Q: What is the target, and where does the binder sit?

A: It is a MIP18 family-like domain-containing protein from Methanobrevibacter, possibly just one domain of it. The site is a methionine-rich patch of loops and helices flanked by arginines, and a helical minibinder meets it mainly through helices 1 and 4. All structures and binding outcomes here are computational estimates, and none has been measured.

Q: The target sequence is: MSEDIVSDIRNAIYPVLDPHMGISVIDMGIVQSIDVNDGVADIVIKPTNPACMSITRVAVQVKELAGRVEGVDKVHVKIIEHAMADTLNEMINRD

The starting binder is: PPSPAELDRALEEFARVQGLHDEAGIREFVRRVNAVYRAGLADSVEAKDELIDFLEANVPGLHPSAADRADYRLFFKLYFDLARESQ

Computed backbone of the complex, before any changes:
């Protein structure tokens, strides 16, 4: 059941591209993990460059697309290994 | 919710991450962002582009592409949303 939802999330966010390479954030390894518990999706993303501001747009897109998946009630996106990670995470995970 | 001081520090951190290291330049950037907010221009593309122009003018080697500018405008949008919640 939760493995099916994780696969659905991965497929839903697959079209999100790294803007510099034009390659899926899944294939680039930018998406580090996807976990679903009780309808809450926890998605960890890591930018290729710790100063890259495109990670903000990636995070917003990931949150939107993952939230459309059946069985997902809430999406929490966590940016790691960015110089502004704490600030960006506060901005992105507002409800 | 962040305090006003925490919001200013976030802008200073952002400026440093973009390569702005001059102390007076960082203070002026923070002043300009806050002026946009206080003037009610948080949704203005032109006002945000002027903030980006300031960074380009004050950070050696920074030449934002159209995509970079869109990402900066997104950051300012999210920052201003957070500032409203801190009122």
């Amino acid at each position: 059941m939760s493995e099916d939802i994780v696969s659905d999330i991965r497929n839903a966010i697959y079209p999100v591209l790294d803007p510099h390479m034009g390659i899926s954030v899944i294939d680039m390894g930018i998406v580090q993990s996807i976990d679903v518990n009780d309808g809450v999706a926890d998605i960890v993303i890591k930018p290729t460059n710790p100063a890259c501001m495109s990670i903000t747009r990636v995070a917003v897109q990931v949150k939107e697309l993952a939230g459309r998946v059946e069985g997902v009630d809430k999406v929490h996106v966590k940016i790691i290994e960015h110089a502004m990670a704490d600030t960006l995470n506060e901005m992105i995970n507002r409800d | 919710p962040p305090s006003p001081a925490e919001l200013d520090r976030a802008l200073e951190e952002f400026a440093r991450v973009q390569g702005l290291h001059d102390e007076a330049g960082i203070r002026e950037f923070v002043r300009r962002v806050n002026a946009v907010y206080r003037a009610g221009l948080a949704d203005s593309v032109e006002a945000k582009d002027e903030l980006i122009d300031f960074l380009e003018a004050n950070v050696p080697g920074l030449h934002p592409s159209a995509a970079d500018r869109a990402d900066y405008r997104l950051f300012f949008k999210l920052y201003f949303d957070l500032a409203r919640e801190s009122q």

The first candidate changes the binder's phenylalanine 75 to tyrosine and leucine 78 to tryptophan. Is any binding penalty predicted?

A: Yes, a large one, and no reliable complex emerges. In the starting design, helix 4 sets Phe75 against the target's Met53, Met84, Leu88 and Met91, with Leu78 also on Met91. An added hydroxyl and a bulky ring may not fit this greasy patch.

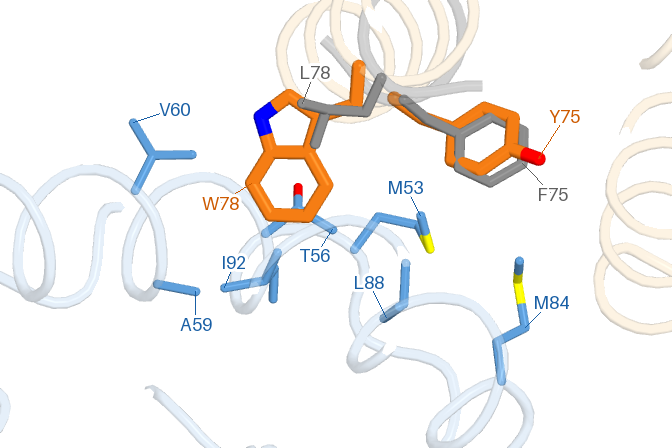
Phenylalanine 75 to tyrosine and leucine 78 to tryptophan near target Met53, Met84 and Leu88, with old side chains gray, new ones orange and target residues blue. Here and below, any dashes link polar atoms that lie close in one sampled model; the discussion ignores those that don't recur across predictions.

Q: Rank glutamate 13 to leucine plus leucine 74 to threonine against the starting design. Which is predicted to bind more strongly?

A: The starting design. On helix 1, Leu13 keeps the contact with target Met84 but cannot make glutamate's hydrogen bond to Thr87. On helix 4, Thr74 still meets target Thr56 and Arg57, with less nonpolar surface. Either loss could outweigh the contacts gained elsewhere.

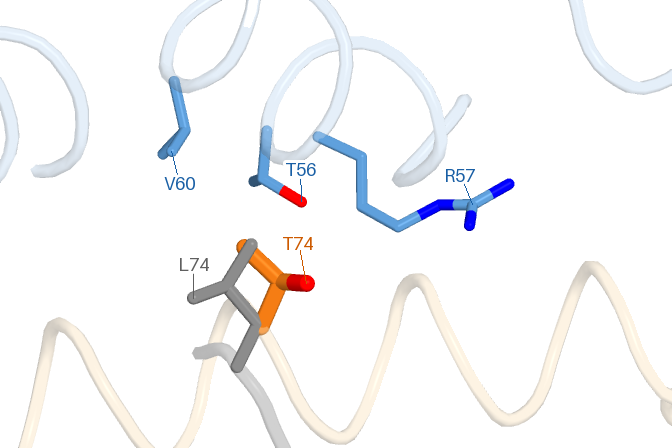
Leucine 74 to threonine beside target Thr56, Arg57 and Val60.

Q: Claim: glutamine in place of glutamate 13 improves predicted binding. Agree or disagree?

A: Disagree; it is about equal, so the mutation is not kept. Gln13 stays against target Met84 and trades the hydrogen bond to Thr87 for one to the backbone of Ala83. A negative charge seems dispensable here.

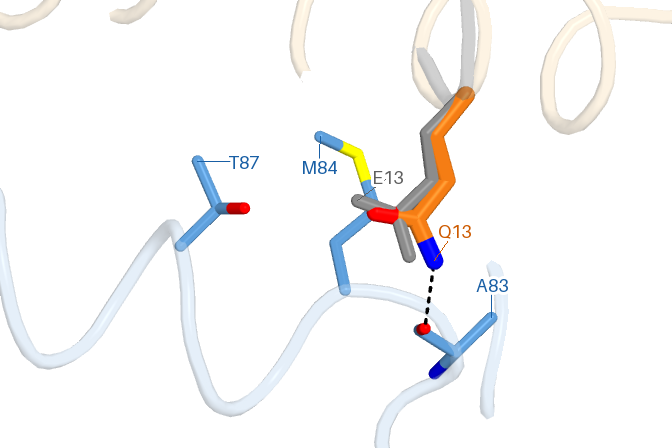
Glutamate 13 to glutamine with target Ala83, Met84 and Thr87.

Q: Suppose we change glutamate 50 to alanine and glutamate 85 to aspartate. What happens?

A: Predicted binding changes little, and neither is kept. Position 50, on helix 3, has no lasting target contact either way. At the end of helix 4, the shorter Asp85 gives up packing against target Arg94 but preserves the salt bridge.

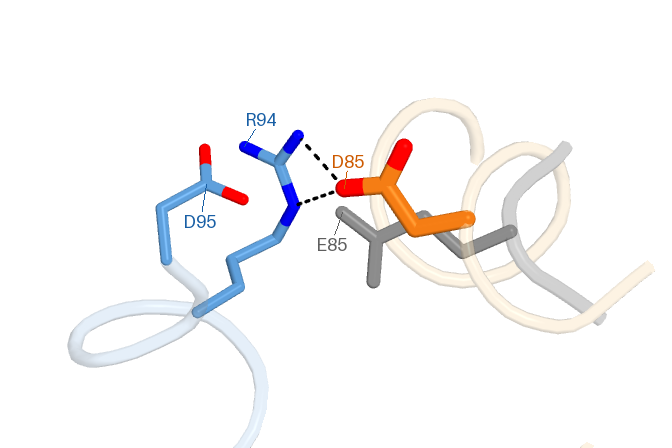
Glutamate 85 to aspartate near target Arg94 and Asp95.

Q: Is there a predicted cost to changing aspartate 71 to glutamine and leucine 82 to tyrosine?

A: Yes, a penalty. On helix 4, neutral Gln71 loses the salt bridge to target Arg57 and the contact with Met53. Tyr82 adds target Met91 to its contacts, but the binder's Phe75 comes off Met53 and Leu88. Both lost charge pairing and disturbed packing are plausible causes.

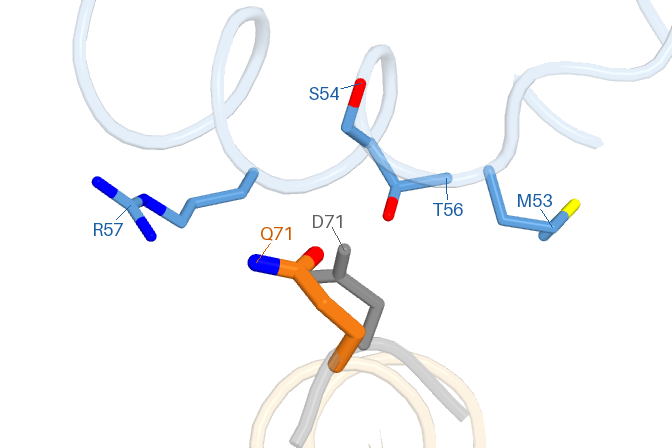
Aspartate 71 to glutamine among target Met53, Ser54 and Arg57.

Q: Which ranks higher, the starting design or a candidate changing glutamine 18 to tyrosine and aspartate 71 to glutamate?

A: The starting design is predicted to bind far more strongly. Gln18, on helix 1, only grazes the target, whereas Tyr18 hydrogen-bonds to its Ala51 backbone and rests on Met53. Glu71 keeps the salt bridge. However, binder Phe14 and Phe75 both lose target Met53, and Phe75 also loses Leu88, so the larger side chains may displace more valuable packing.

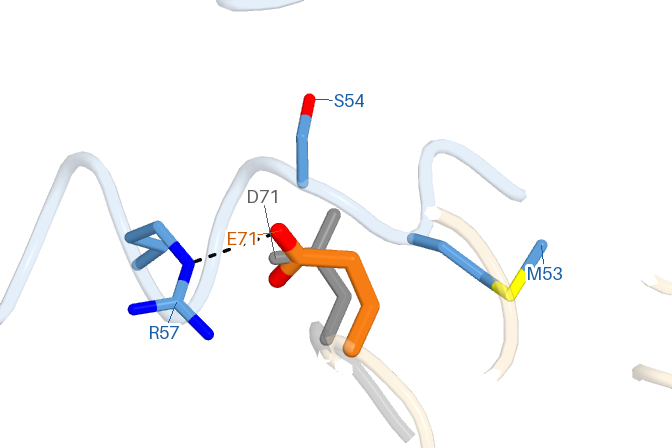
Aspartate 71 to glutamate beside target Met53, Ser54 and Arg57.

Q: Claim: changing leucine 82 to valine and glutamate 85 to aspartate gives a better binder. Do the predictions agree?

A: They agree, and this becomes the best design so far. Val82 exchanges target Glu90 for Met91, a more natural hydrophobic partner, while still touching Arg94. Asp85 retains its salt bridge to that arginine. Its earlier neutral showing hints that valine matters more, though neither is tried alone.

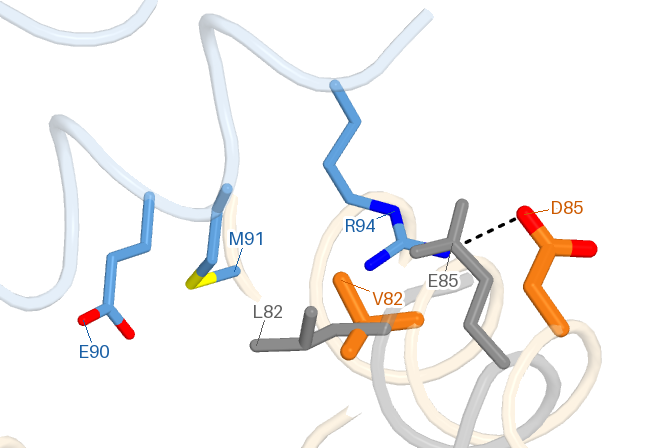
Leucine 82 to valine and glutamate 85 to aspartate with target Glu90, Met91 and Arg94.

Q: What if that design also changes valine 33 to threonine and aspartate 68 to glutamate?

A: Binding is predicted to improve, and both mutations carry forward. Neither position 33 on helix 2 nor position 68 on helix 4 touches the target consistently, before or after, so the contacts do not explain the gain.

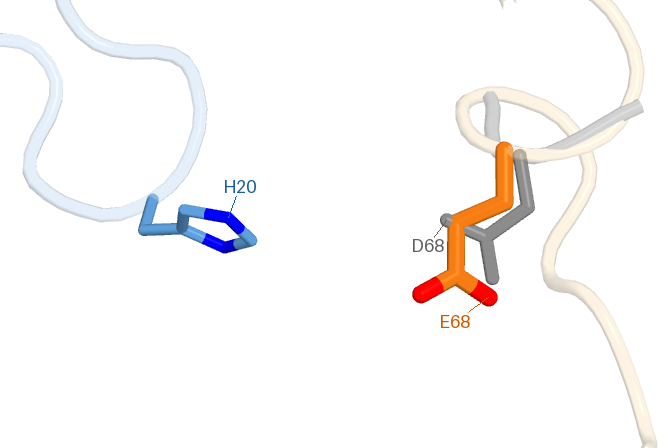
Aspartate 68 to glutamate near target His20.

Q: Any penalty from changing glutamate 13 to lysine and serine 86 to aspartate?

A: Yes, a large predicted one. Lys13 keeps target Met84 and swaps the Thr87 hydrogen bond for one to the Ala83 backbone, while position 86, ending helix 4, stays clear of the target. Glutamine makes the same swap harmlessly, so the altered charges may be responsible.

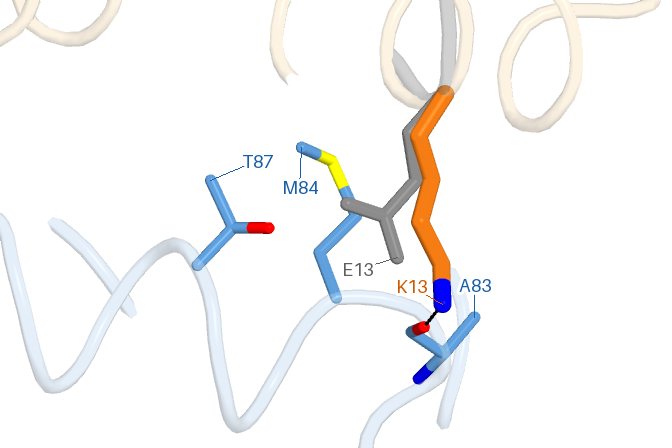
Glutamate 13 to lysine with target Ala83, Met84 and Thr87.

Q: Rank glutamate 13 to proline plus phenylalanine 75 to methionine against the best design so far.

A: The best design so far is predicted to be much stronger, and the candidate finds no dependable binding position. Proline cannot hydrogen-bond to target Thr87 and may distort helix 1. Flexible methionine may fill the patch around target Met84 and Leu88 less well than a ring.

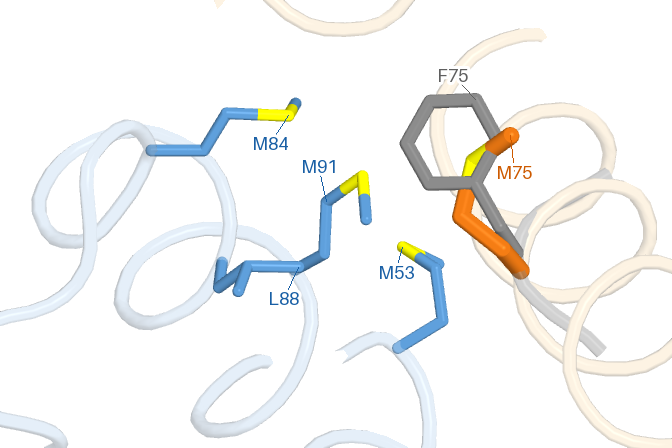
Phenylalanine 75 to methionine among target Met53, Met84, Leu88 and Met91.

Q: Claim: changing phenylalanine 14 to tryptophan and aspartate 71 to proline strengthens binding. Agree?

A: Disagree; predicted binding is far worse, with no trustworthy complex. Helix 1's Phe14 lies against target Met53 and Met84, where tryptophan may be too large. Proline removes the salt bridge to target Arg57 and could strain helix 4.

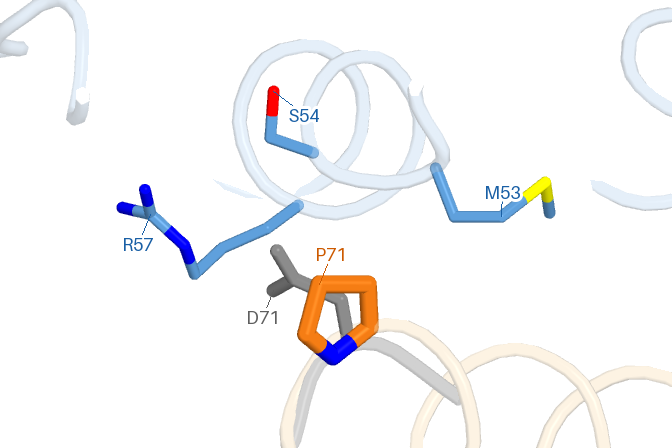
Aspartate 71 to proline near target Met53, Ser54 and Arg57, with the candidate overlaid on the earlier pose.

Q: Suppose we change leucine 74 to serine and valine 82 to leucine. What follows?

A: Predicted binding weakens sharply, and the binder's placement is uncertain. Small, polar serine probably cannot cover target Thr56 and Arg57 as leucine does. Leu82 also reverses part of an earlier gain, beside target Met91 and Arg94.

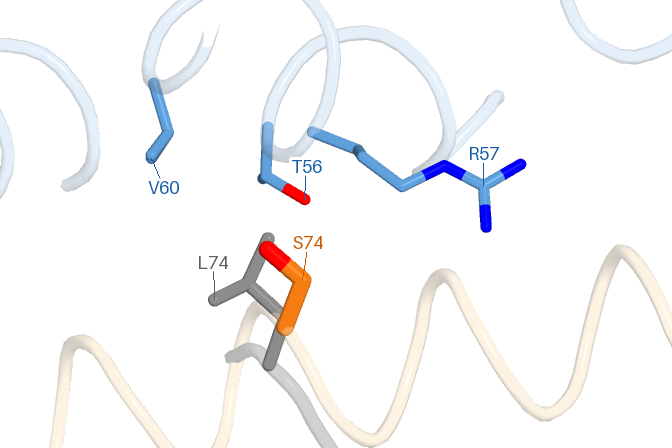
Leucine 74 to serine beside target Thr56, Arg57 and Val60.

Q: Does changing tyrosine 72 to leucine carry a penalty?

A: None; it is a predicted bonus, giving a new best design so far. On helix 4, Leu72 touches target Met53 just as tyrosine does, but its neighbors shift. Binder Glu68 now hydrogen-bonds to target His20 and touches Met53, and Asp71 hydrogen-bonds to Ser54. Binder Phe14 and Asp71 lose Met53, and Leu74 loses Thr56. The smaller side chain may let this end of the helix settle more favorably.

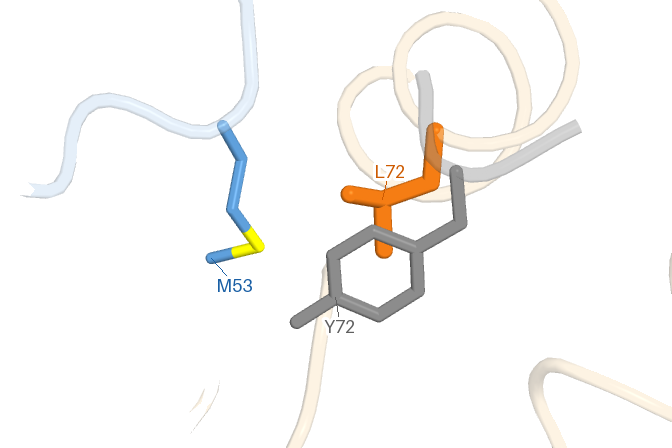
Tyrosine 72 to leucine against target Met53.

Q: Which is stronger, that design or one changing leucine 62 to isoleucine and aspartate 71 to tyrosine?

A: The best design so far, by a wide predicted margin; the candidate has no convincing bound arrangement. Leu62, in a loop, only brushes target Met53. The likelier problem is bulky Tyr71 replacing the aspartate that pairs with target Ser54 and Arg57.

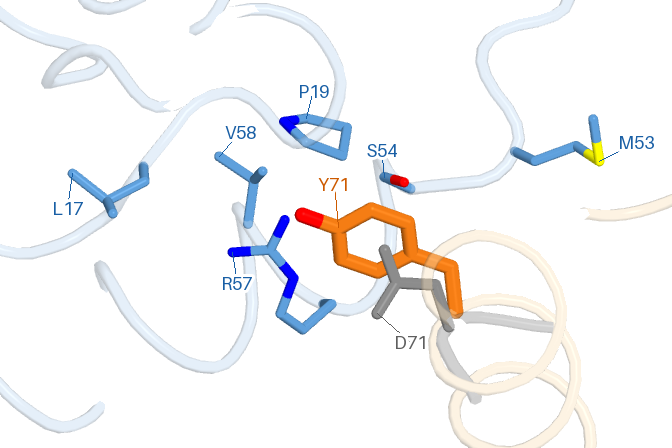
Aspartate 71 to tyrosine near target Met53, Ser54 and Arg57, with the candidate overlaid on the earlier pose.

Q: Claim: changing glutamate 13 to glutamine and leucine 72 to phenylalanine beats the best design so far. Agree?

A: Disagree; it is predicted to bind worse. Gln13 keeps its target contacts and adds a hydrogen bond to the Ala83 backbone. Phe72 still touches target Met53, but binder Glu68 loses His20 and Met53. Since glutamine alone is neutral in the starting design, suspicion falls on the restored ring.

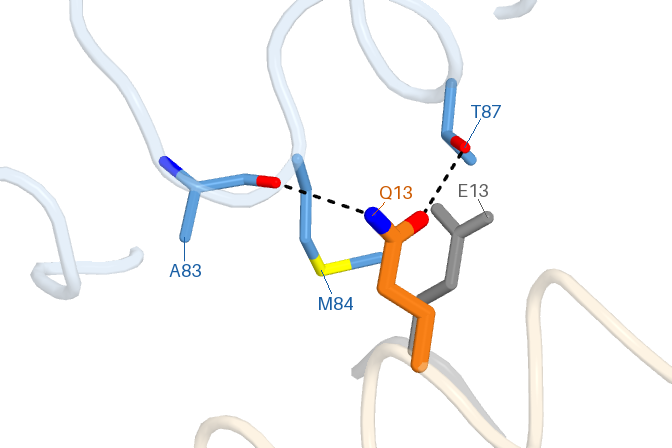
Glutamate 13 to glutamine beside target Ala83, Met84 and Thr87.

Q: What would changing both glutamate 13 and leucine 78 to tyrosine do?

A: It would greatly weaken predicted binding. Tyr13 touches target Ala83 instead of Met84 and Thr87. Tyr78 keeps target Thr56, Met91 and Ile92 and adds Val60, yet binder Val17 loses Met84, Tyr79 loses Met91 and Glu68 loses its His20 hydrogen bond. The rings may push their neighbors out of place.

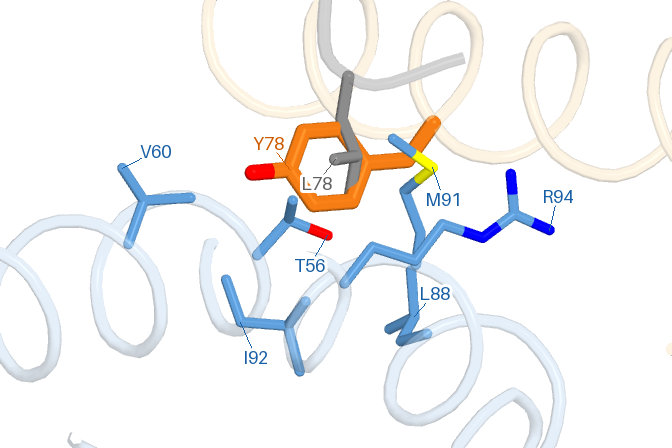
Leucine 78 to tyrosine among target Thr56, Val60, Met91 and Ile92.

Q: Any cost to changing valine 17 to aspartate and phenylalanine 75 to serine?

A: Yes, a heavy predicted cost, and the binder sits differently. Helix 1's Val17 covers target Ala51, Ala83 and Met84, whereas Asp17 meets Pro19 and forms a salt bridge with Arg57. Ser75 leaves target Met84 and Leu88 for a hydrogen bond to the Met53 backbone. These polar contacts apparently cannot replace the hydrophobic ones.

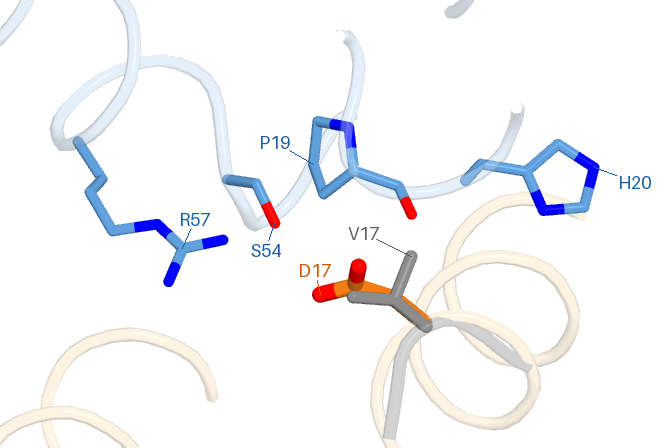
Valine 17 to aspartate near target Pro19 and Arg57, with the old binder overlaid on the new pose.

Q: Rank leucine 62 to asparagine plus proline 64 to tyrosine against the best design so far.

A: The best design so far is predicted to bind more strongly. Leu62 skims target Met53 and Pro64 rests on it, but neither replacement holds a target contact. Binder Glu68 also loses His20 and Met53, suggesting that this loop helps position helix 4.

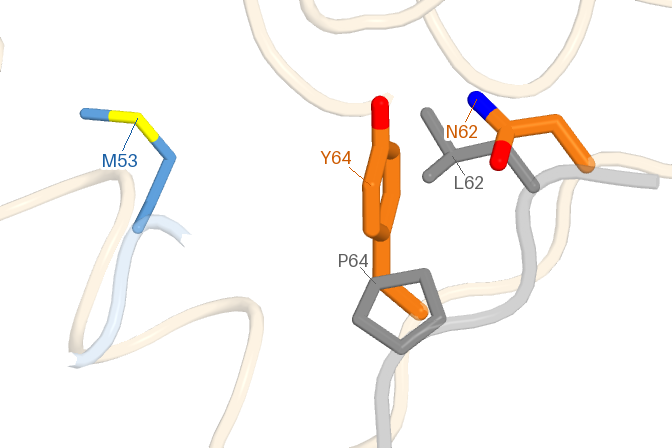
Proline 64 to tyrosine and leucine 62 to asparagine near target Met53.

Q: Claim: changing alanine 10 to leucine improves binding. Agree?

A: Disagree; predicted binding is far worse. Ala10, on helix 1, only just reaches target Met84, Thr87 and Met91. Leucine presses on Thr87, and although some packing is gained elsewhere, binder Val17 loses target Ala83, Glu68 loses Met53 and Asp71 loses its Ser54 hydrogen bond. The extra bulk probably shifts the whole interface.

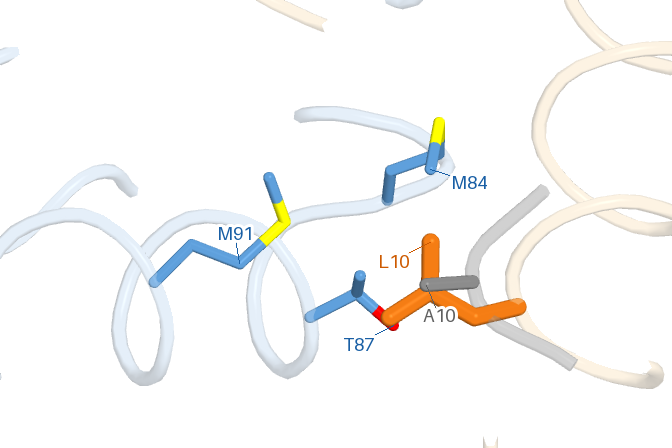
Alanine 10 to leucine beside target Met84, Thr87 and Met91.

Q: Which design is best overall?

A: The one carrying valine 33 to threonine, aspartate 68 to glutamate, tyrosine 72 to leucine, leucine 82 to valine and glutamate 85 to aspartate. It has a confidently modelled interface and is predicted to bind far better than the start.

Its sequence is: PPSPAELDRALEEFARVQGLHDEAGIREFVRRTNAVYRAGLADSVEAKDELIDFLEANVPGLHPSAAERADLRLFFKLYFDVARDSQ

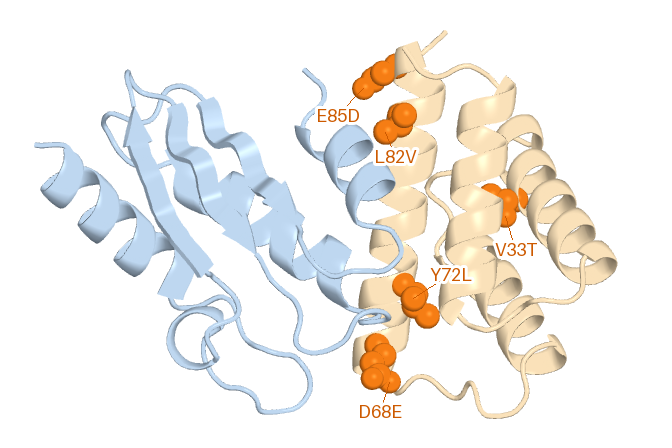
The final complex, with the target pale blue, the binder pale orange and side chains that differ from the start as orange spheres.

Q: What does this target want from a binder?

A: The predictions favor a snug hydrophobic center. The binder's Phe14, Val17 and Phe75 surround target Met84, while Leu78, Tyr79 and Val82 cover Met91. Binder Pro64 and Leu72 meet target Met53, and Leu74 lies along Arg57.

At the rim, they favor acidic binder residues: Asp71 for target Ser54 and Arg57, Asp85 for Arg94, and Glu68 for His20. Binder position 13 suits glutamate or, in the starting design, glutamine.

They argue against extra bulk at binder position 10 and an aromatic ring at 72. With less certainty, because the mutations come in pairs, they also disfavor replacing Asp71 or Phe75, large rings at 78, small polar residues at 74 and prolines within the contacting helices. New contacts seem worthwhile only when the overall fit survives.